# Side-chain replacements in a minibinder against a fly attacin-domain protein

The target was an attacin C-terminal domain-containing protein from Schizophora, a group of flies, and the binder was a 64-residue minibinder. All structures and effects here were computed with a structure prediction model, and real binding may differ.

Target sequence: MASVDIGGTASENHKGGHDIDVKGIAKVGNENLGAGVGVFAKGNDKHGPITTGAMAELSSNGHGLGIQHANTHGGNKLVAENLRINAFNNDNHNLDLNAFHGRTVQPNGLKYDSVGANASWNHVQGHSASLELTKIPKFGISTVQANATANLWTSPNQASSFGLNAFGSQHIAGPYRGQKDFGAGMGFTHRF

Starting design: NIDDIKINAEITINLGKFSAKGLSEEEKKEKMKEFLEKAKEILENKEFPEKLKKIFEKIKEKLR

In silico complex, binder last:
Amino acid sequence: MASVDIGGTASENHKGGHDIDVKGIAKVGNENLGAGVGVFAKGNDKHGPITTGAMAELSSNGHGLGIQHANTHGGNKLVAENLRINAFNNDNHNLDLNAFHGRTVQPNGLKYDSVGANASWNHVQGHSASLELTKIPKFGISTVQANATANLWTSPNQASSFGLNAFGSQHIAGPYRGQKDFGAGMGFTHRF
Amino acid sequence: NIDDIKINAEITINLGKFSAKGLSEEEKKEKMKEFLEKAKEILENKEFPEKLKKIFEKIKEKLR
């Protein structure tokens, strides 16, 4: 069994142009053993740097082990690894737990590691929530982030949907301890 | 070989977003109000899904 998944997102940028991301992932195998590779690109179509990257994953029964590489033109490079454990799955709910490590190299040669974990819940009707903790040991930085989405409308043929998302984050250790952010977005998705 | 390949595609258009970073308390409230009003307007506009459907069909045609 093989599949190819292609996706993209576009947003208007108030400073001009559009923020665009695209990705493609090819997968082969079955539930007992699968492998996948993917590529992605993101950036603004009028200004700023473009980020590109690639990923690969081996999977079994919903669990996975993966690697990623990203390069921002003229900017940072990232190599990362992740472990996904599918902790729960039924007809309505999916819960994944993830652990990850990444190393960032800045253009000036500065390097730092990031490590973290998240829990990600998805509902069959398109709702989701996640909670993520990330640490950057070199700088003593720790952050927490929560994300949620709600599907508010689905077309009768189920090809289109409209939803809201929200996020909140906070630095819980390091030089920015106590700094918070939050925000929200809305989007319309069509599946071909 | 080829008969076993499944291809899936999707496109998302962000219709509005905001972040509180760098905003004053007054700006945060104003942005939240604008966001919620736009979301309400989209959900109540029966013609809005039809216009979006036309846009996605045009994009689908260009991708061919």
């Amino acid at each position: 069994m093989a599949s190819v998944d292609i996706g993209g997102t576009a947003s208007e940028n108030h400073k001009g142009g559009h923020d665009i991301d695209v990705k493609g992932i090819a997968k082969v195998g079955n539930e007992n053993l699968g492998a996948g590779v993917g590529v992605f690109a993101k950036g603004n179509d009028k200004h700023g740097p473009i980020t590109t990257g690639a990923m690969a994953e081996l999977s079994s029964n919903g669990h996975g082990l993966g690697i990623q590489h990203a390069n921002t033109h003229g900017g940072n490079k990232l190599v990362a690894e992740n472990l996904r454990i599918n902790a729960f799955n039924n007809d309505n709910h999916n819960l994944d737990l993830n652990a990850f490590h990444g190393r960032t190299v800045q253009p000036n040669g500065l390097k730092y590691d990031s490590v973290g974990a998240n829990a990600s819940w998805n509902h069959v009707q398109g709702h989701s929530a996640s909670l993520e903790l990330t640490k950057i040991p070199k700088f003593g930085i720790s952050t927490v982030q929560a994300n949620a989405t709600a599907n508010l409308w689905t077309s009768p043929n189920q090809a289109s949907s409209f939803g809201l998302n929200a996020f909140g984050s906070q630095h819980i250790a390091g030089p920015y301890r106590g700094q918070k952010d939050f925000g929200a977005g809305m989007g319309f998705t069509h599946r071909f | 070989n080829i008969d076993d390949i499944k291809i899936n595609a999707e496109i998302t258009i962000n219709l509005g977003k905001f972040s509180a970073k760098g905003l004053s308390e007054e700006e945060k409230k104003e942005k939240m109000k604008e966001f919620l009003e736009k979301a309400k307007e989209i959900l109540e506009n029966k013609e809005f899904p039809e216009k979006l459907k036309k846009i996605f069909e045009k994009i689908k045609e260009k991708l061919r």

The binder had one long strand and two helices. The strand lay between the two ends of the target's sheet, making backbone hydrogen bonds with target Ala2 to Ala10 along one edge and target Phe182 to Phe192 along the other. The helices covered a largely hydrophobic surface that included target Trp153, Phe162, Met186 and Phe188. This design served as the first lead, and each round was built on the current lead and compared with it.

## Round 1: Lys60 to Arg

Replacing binder Lys60 with Arg left computed binding about the same. Near the end of the second helix, both side chains rested against target Phe192. Each has a long aliphatic stem that can lie on an aromatic ring, which probably made them interchangeable. The lead kept Lys60.

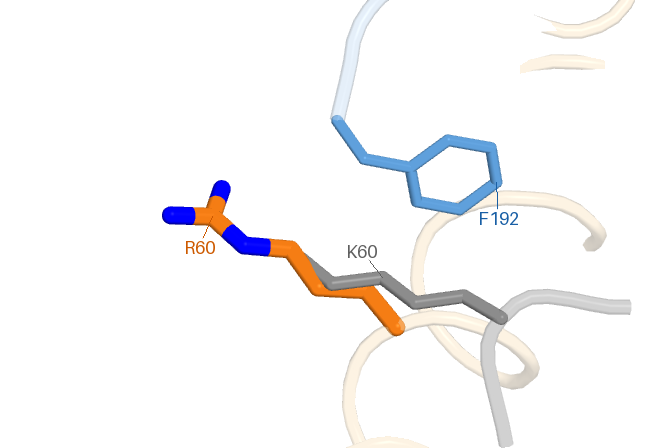
Binder Lys60 to Arg beside target Phe192, with the old side chain in gray, the new one in orange and target residues in blue. Each close-up shows one of several predicted models, with close polar atoms joined by dashes; the discussion ignores those that don't recur across predictions.

## Round 2: Pro49 to Val and Leu52 to Ile

With binder Pro49 changed to Val and Leu52 to Ile, the design was predicted to bind far worse. In the second helix, Pro49 had touched target Trp153 and Leu52 had touched target Phe188. The variant could not be placed reliably on the target. Both new residues branch at the beta carbon, which can be awkward in a helix, but their effects could not be separated. Neither was kept.

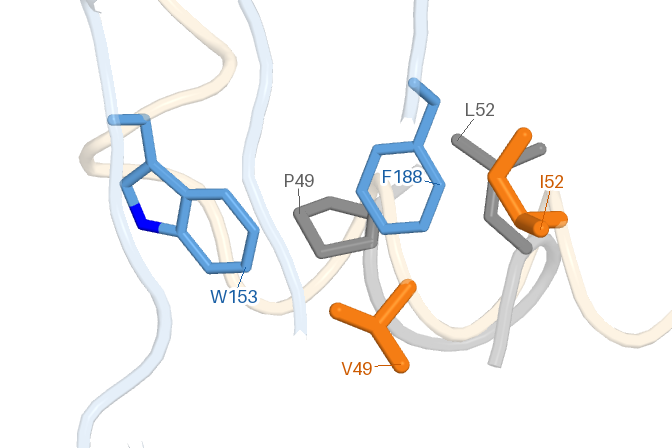
Binder Pro49 to Val and Leu52 to Ile near target Trp153 and Phe188, with the variant overlaid on the earlier pose.

## Round 3: Ala39 to Trp

Computed binding fell sharply when binder Ala39 became Trp. The alanine sat in the first helix, directly against target Met186, and the variant had no dependable binding mode. A space that suited a methyl group probably could not take an indole ring, so Ala39 stayed.

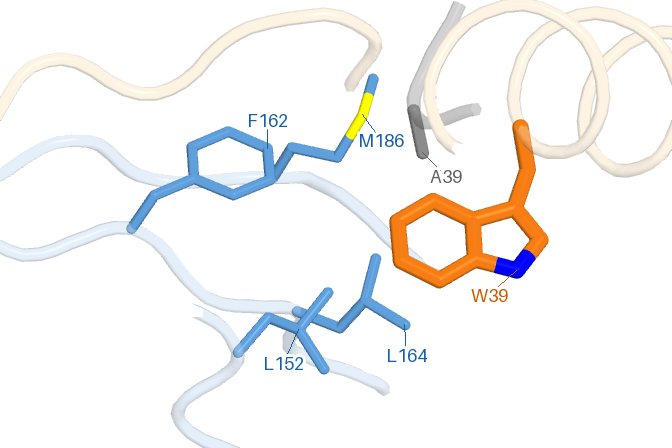
Binder Ala39 to Trp among target Leu152, Phe162, Leu164 and Met186.

## Round 4: Ser19 to Leu and Lys28 to Pro

Changing binder Ser19 to Leu and Lys28 to Pro gave a design predicted to bind much worse. Ser19, at the end of the strand, had hydrogen bonded to target Asp181, while Lys28 in the first helix had leaned on target Phe182. No trustworthy complex emerged. Leucine's side chain cannot make that hydrogen bond and proline tends to break helices, so either could have been responsible. Both were dropped.

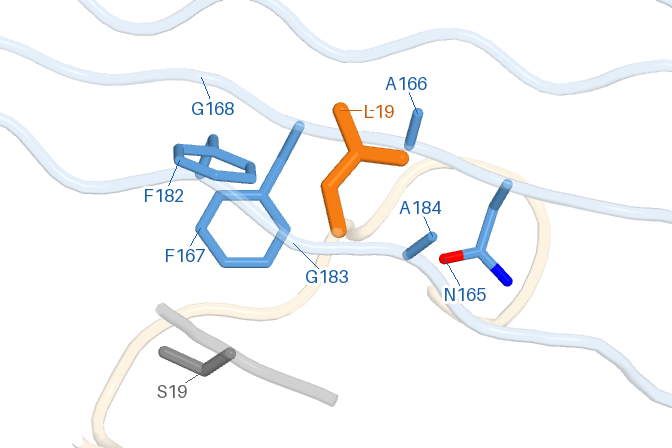
Binder Ser19 to Leu near target Phe167, Phe182 and Gly183, with the variant superimposed on the earlier pose.

## Round 5: Leu15 to Met

Binder Leu15 to Met made no real difference to computed binding. This strand residue kept its backbone pairing with target Met186 and still touched that side chain, but gave up target Phe162 and Gly187. Binder Gly16 also lost its backbone bond to target Met186. Meanwhile binder Ile42 reached target Met186 and binder Phe48 reached target Phe162, which may have offset the losses. Leu15 was retained.

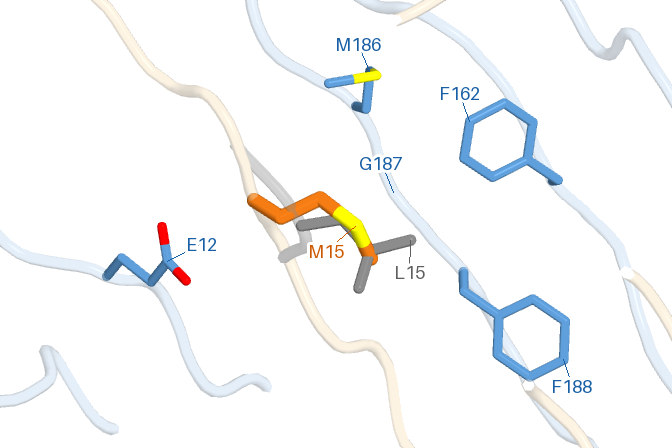
Binder Leu15 to Met with target Phe162, Met186, Gly187 and Phe188.

## Round 6: Lys53 to Glu

Swapping binder Lys53 for Glu raised computed binding. Neither residue made a consistent contact with the target from this spot in the second helix, so the contacts did not explain the gain. The charge reversal might have relieved repulsion among the helix's many lysines, though that is only a guess. The Glu53 design became the current lead.

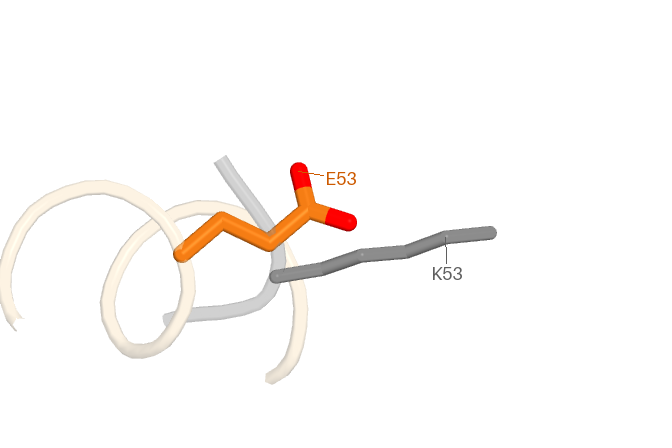
Binder Lys53 to Glu, with no target residue close enough to be drawn.

## Round 7: Ile11 to Val

With Val in place of binder Ile11, the design was predicted to bind about as well as the current lead. Both residues paired through the backbone with target His190 and touched target Phe192, although binder Lys6 lost its side-chain contact with target Ser3. Beta-branched residues suit strands, and the extra carbon of isoleucine apparently added little. The replacement was not carried forward.

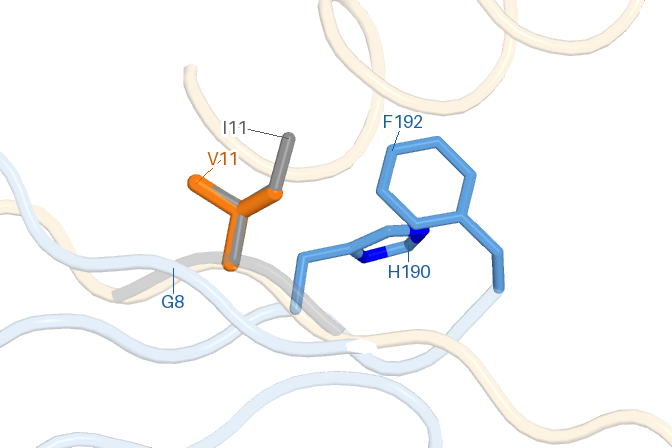
Binder Ile11 to Val beside target Gly8, His190 and Phe192.

## Round 8: Phe48 to Tyr

Computed binding held roughly level after binder Phe48 was changed to Tyr. In the current lead, this second-helix phenylalanine touched target Trp153 and Phe162, whereas the tyrosine made no lasting target contact. That suggested the ring's contacts were contributing little. Phe48 remained in the lead.

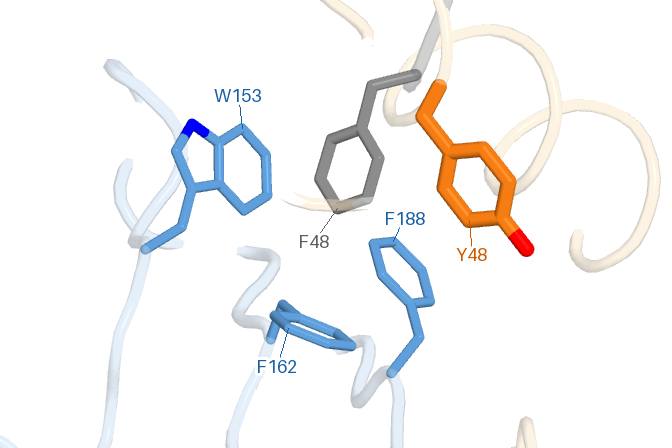
Binder Phe48 to Tyr near target Trp153, Phe162 and Phe188.

## Round 9: Ile13 to Leu and Leu15 to Met

Binder Ile13 to Leu, combined with Leu15 to Met, sent computed binding steeply down. Ile13 had paired through its backbone with target Phe188, and Leu15 had paired with target Met186 while touching it and target Phe162. The variant's position on the target was uncertain.

Met15 alone had been tolerated in the starting design, so suspicion fell on Leu13, which favors strands less than isoleucine does. It was never tried alone, however, and the combination may have been the problem. The pair was discarded.

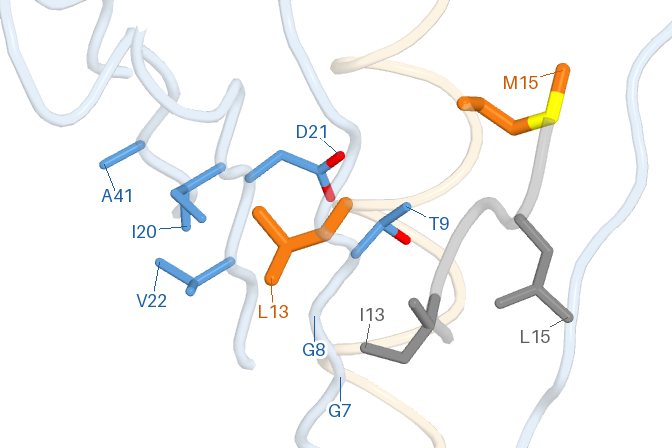
Binder Ile13 to Leu and Leu15 to Met, overlaid on the earlier pose, with target residues including Gly7, Gly8 and Thr9.

## Round 10: Lys38 to Trp

The design with Trp replacing binder Lys38 was predicted to bind far worse. Like its first-helix neighbor Ala39, the lysine had lain against target Met186, and tryptophan again left no credible complex. A flexible lysine can lend its stem to a hydrophobic contact while its charge stays in water, whereas a rigid indole may have crowded the site. Lys38 stayed.

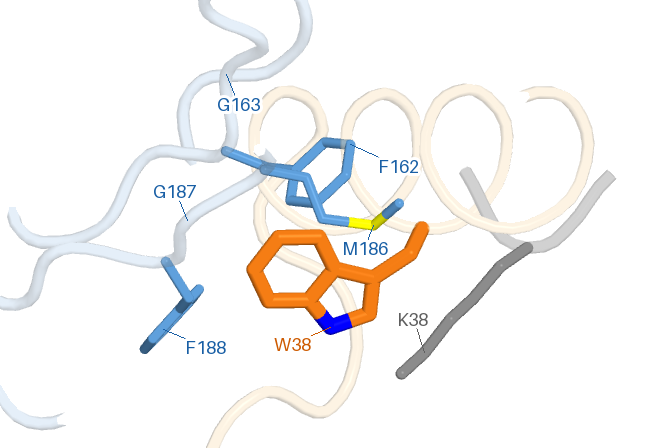
Binder Lys38 to Trp near target Phe162, Met186 and Phe188, with the variant placed on the earlier pose.

## Round 11: Ser19 to Arg and Pro49 to Leu

Computed binding went up when binder Ser19 became Arg and Pro49 became Leu. The serine's hydrogen bond to target Asp181 gave way to a salt bridge, and the arginine also lay against target Phe167. Pro49 no longer held a target contact in the current lead, but Leu49 reached target Trp153, Phe162 and Phe188.

Elsewhere, binder Lys46 met target Trp153, and binder Glu53 hydrogen bonded to target Asn157 and touched target Ser160. Binder Phe18 lost contact with target Gly183, and binder Ala20 lost a hydrogen bond to target Asp181.

Both replacements looked well matched, with a positive charge facing an acid and a hydrophobic side chain facing aromatic rings. This round could not divide the credit, and both entered the lead.

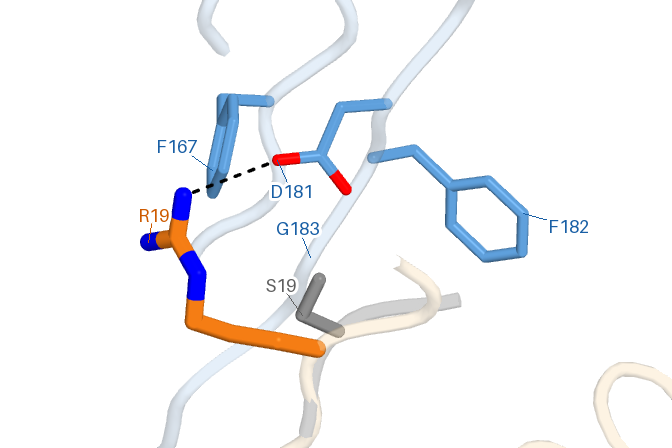
Binder Ser19 to Arg with target Phe167, Asp181, Phe182 and Gly183.

## Round 12: Arg19 to Lys and Leu52 to Asn

Replacing binder Arg19 with Lys and Leu52 with Asn caused a large drop in computed binding. Arg19 had engaged target Asp181 and Phe167, and Leu52 had covered target Phe188. The variant found no convincing arrangement with the target. Lysine keeps the charge but lacks arginine's flat guanidinium group, and asparagine would put a polar amide into a hydrophobic contact. Either could have hurt, and neither was adopted.

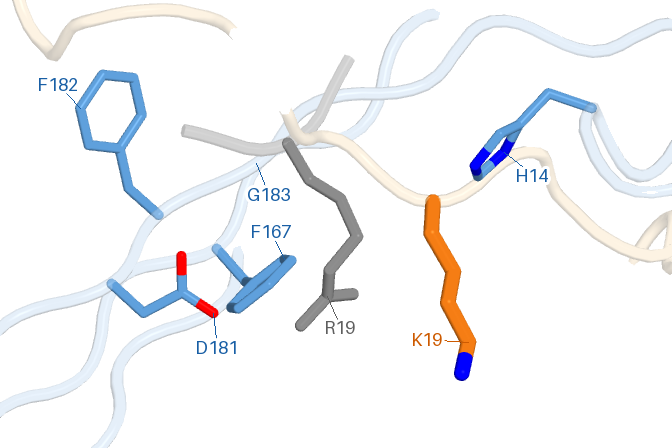
Binder Arg19 to Lys near target Phe167 and Asp181, with the variant overlaid on the earlier pose.

## Round 13: Phe48 to Ile

With Ile replacing binder Phe48, the design was predicted to bind better. Phe48 had no regular target contact in the current lead, and Ile48 made none either. The differences appeared elsewhere: binder Lys17 gained hydrogen bonds to target Ser11 and the backbone of target Glu12, while binder Glu53 let go of target Asn157 and Ser160. The benefit was presumably indirect, perhaps through the way the helices settled. Ile48 joined the lead.

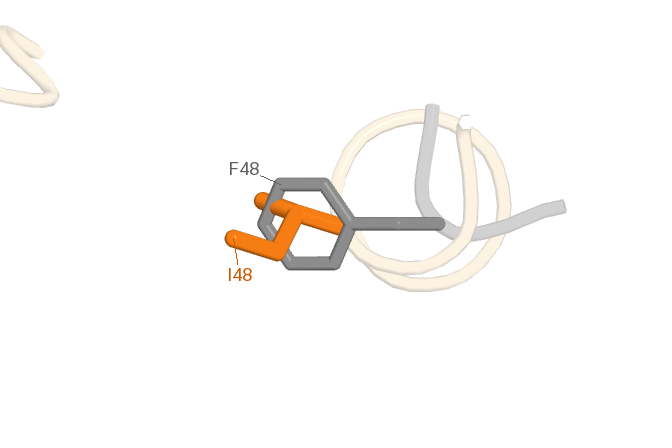
Binder Phe48 to Ile, with no target residue near enough to be shown.

## Round 14: Arg19 to Ser

Returning binder Arg19 to Ser lowered computed binding greatly. The salt bridge to target Asp181 and the contact with target Phe167 disappeared, and the serine did not recover its original hydrogen bond. The binder also moved on the target, with its Lys17 losing target Ser11 and Glu12 and its Lys6 losing target Ser3.

This single replacement showed that Arg19 mattered in the current lead, probably as an anchor for the strand's end, even though the starting design had managed with serine. Arg19 was kept.

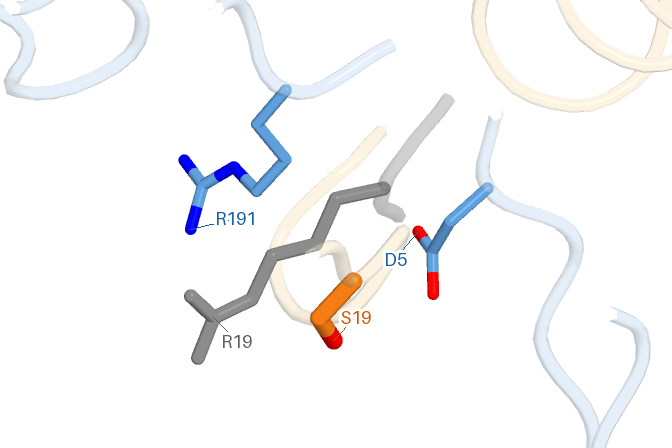
Binder Arg19 to Ser, with the old binder overlaid on the new pose and target Asp5 and Arg191 drawn.

## Round 15: Glu10 to Asn and Phe35 to Asp

A variant with binder Glu10 changed to Asn and Phe35 to Asp was predicted to bind much worse. Glu10 had paired through its backbone with target Ile6 and Gly8, and its side chain had lain along target Thr189 and Arg191. From the first helix, Phe35 had covered target Leu164, Ala184, Gly185 and Met186.

No reliable complex was obtained. Burying an aspartate in that hydrophobic patch would be costly, and asparagine is a poor strand former, so both were plausible causes. The lead was unchanged.

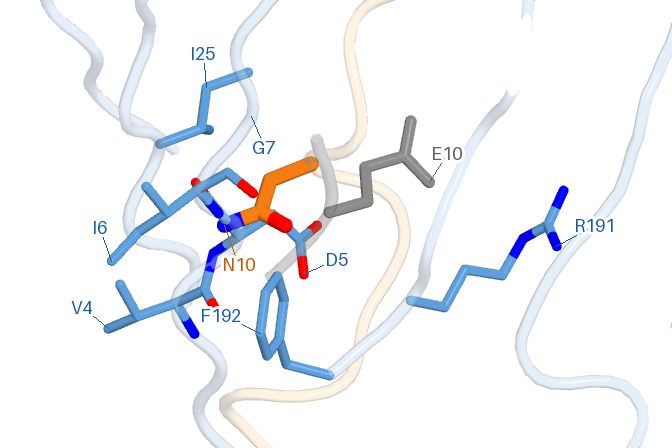
Binder Glu10 to Asn near target Ile6, Gly7 and Arg191, with the variant superimposed on the earlier pose.

## Round 16: Leu49 to Ser

Computed binding dropped a long way when binder Leu49 became Ser. The serine still touched target Trp153 but no longer reached target Phe162 or Phe188. The binder sat differently, its Lys17 lost the bonds to target Ser11 and Glu12, and its Met32 came away from target Phe182. A small polar side chain probably left the aromatic cluster poorly filled, so Leu49 stayed.

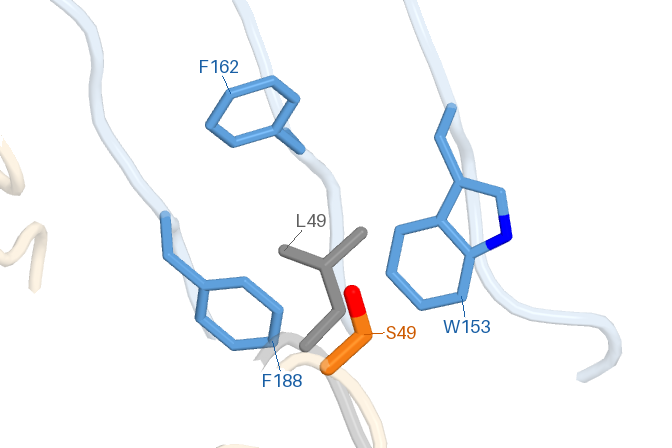
Binder Leu49 to Ser with target Trp153, Phe162 and Phe188.

## The final design and what the target favors

The best design was the lead from round 13, which carried Ser19 to Arg, Phe48 to Ile, Pro49 to Leu and Lys53 to Glu. It was predicted to bind far better than the starting design, with a confidently modelled interface.

Final design: NIDDIKINAEITINLGKFRAKGLSEEEKKEKMKEFLEKAKEILENKEILEKLEKIFEKIKEKLR

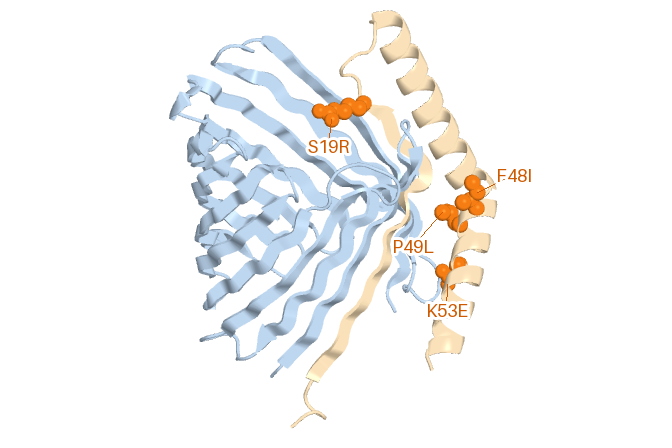
The whole final complex, with the target in pale blue, the binder in pale orange and the side chains that differ from the start as orange spheres.

The predictions favored a binder strand that paired with both terminal strands of the target, backed by helices covering the hydrophobic face. Single replacements gave the clearest support to binder Arg19, facing target Asp181 and Phe167, and to binder Leu49, filling the space by target Trp153, Phe162 and Phe188. Binder Ile48 and Glu53 also helped, although neither held a target contact in the final model.

The predictions also favored a small residue at binder position 39 and a slim, flexible one at 38, both against target Met186. Keeping binder Ile13 in the strand and hydrophobic Phe35 and Leu52 in the helices looked prudent, as did keeping Glu10 and Lys28, but these were only changed in pairs. Binder positions 11, 15 and 60 accepted conservative single replacements without gain.

The changes to avoid, according to the predictions, were tryptophan at binder position 38 or 39, serine at 19 or 49 in the improved design and, less certainly, polar or charged replacements at 35 and 52.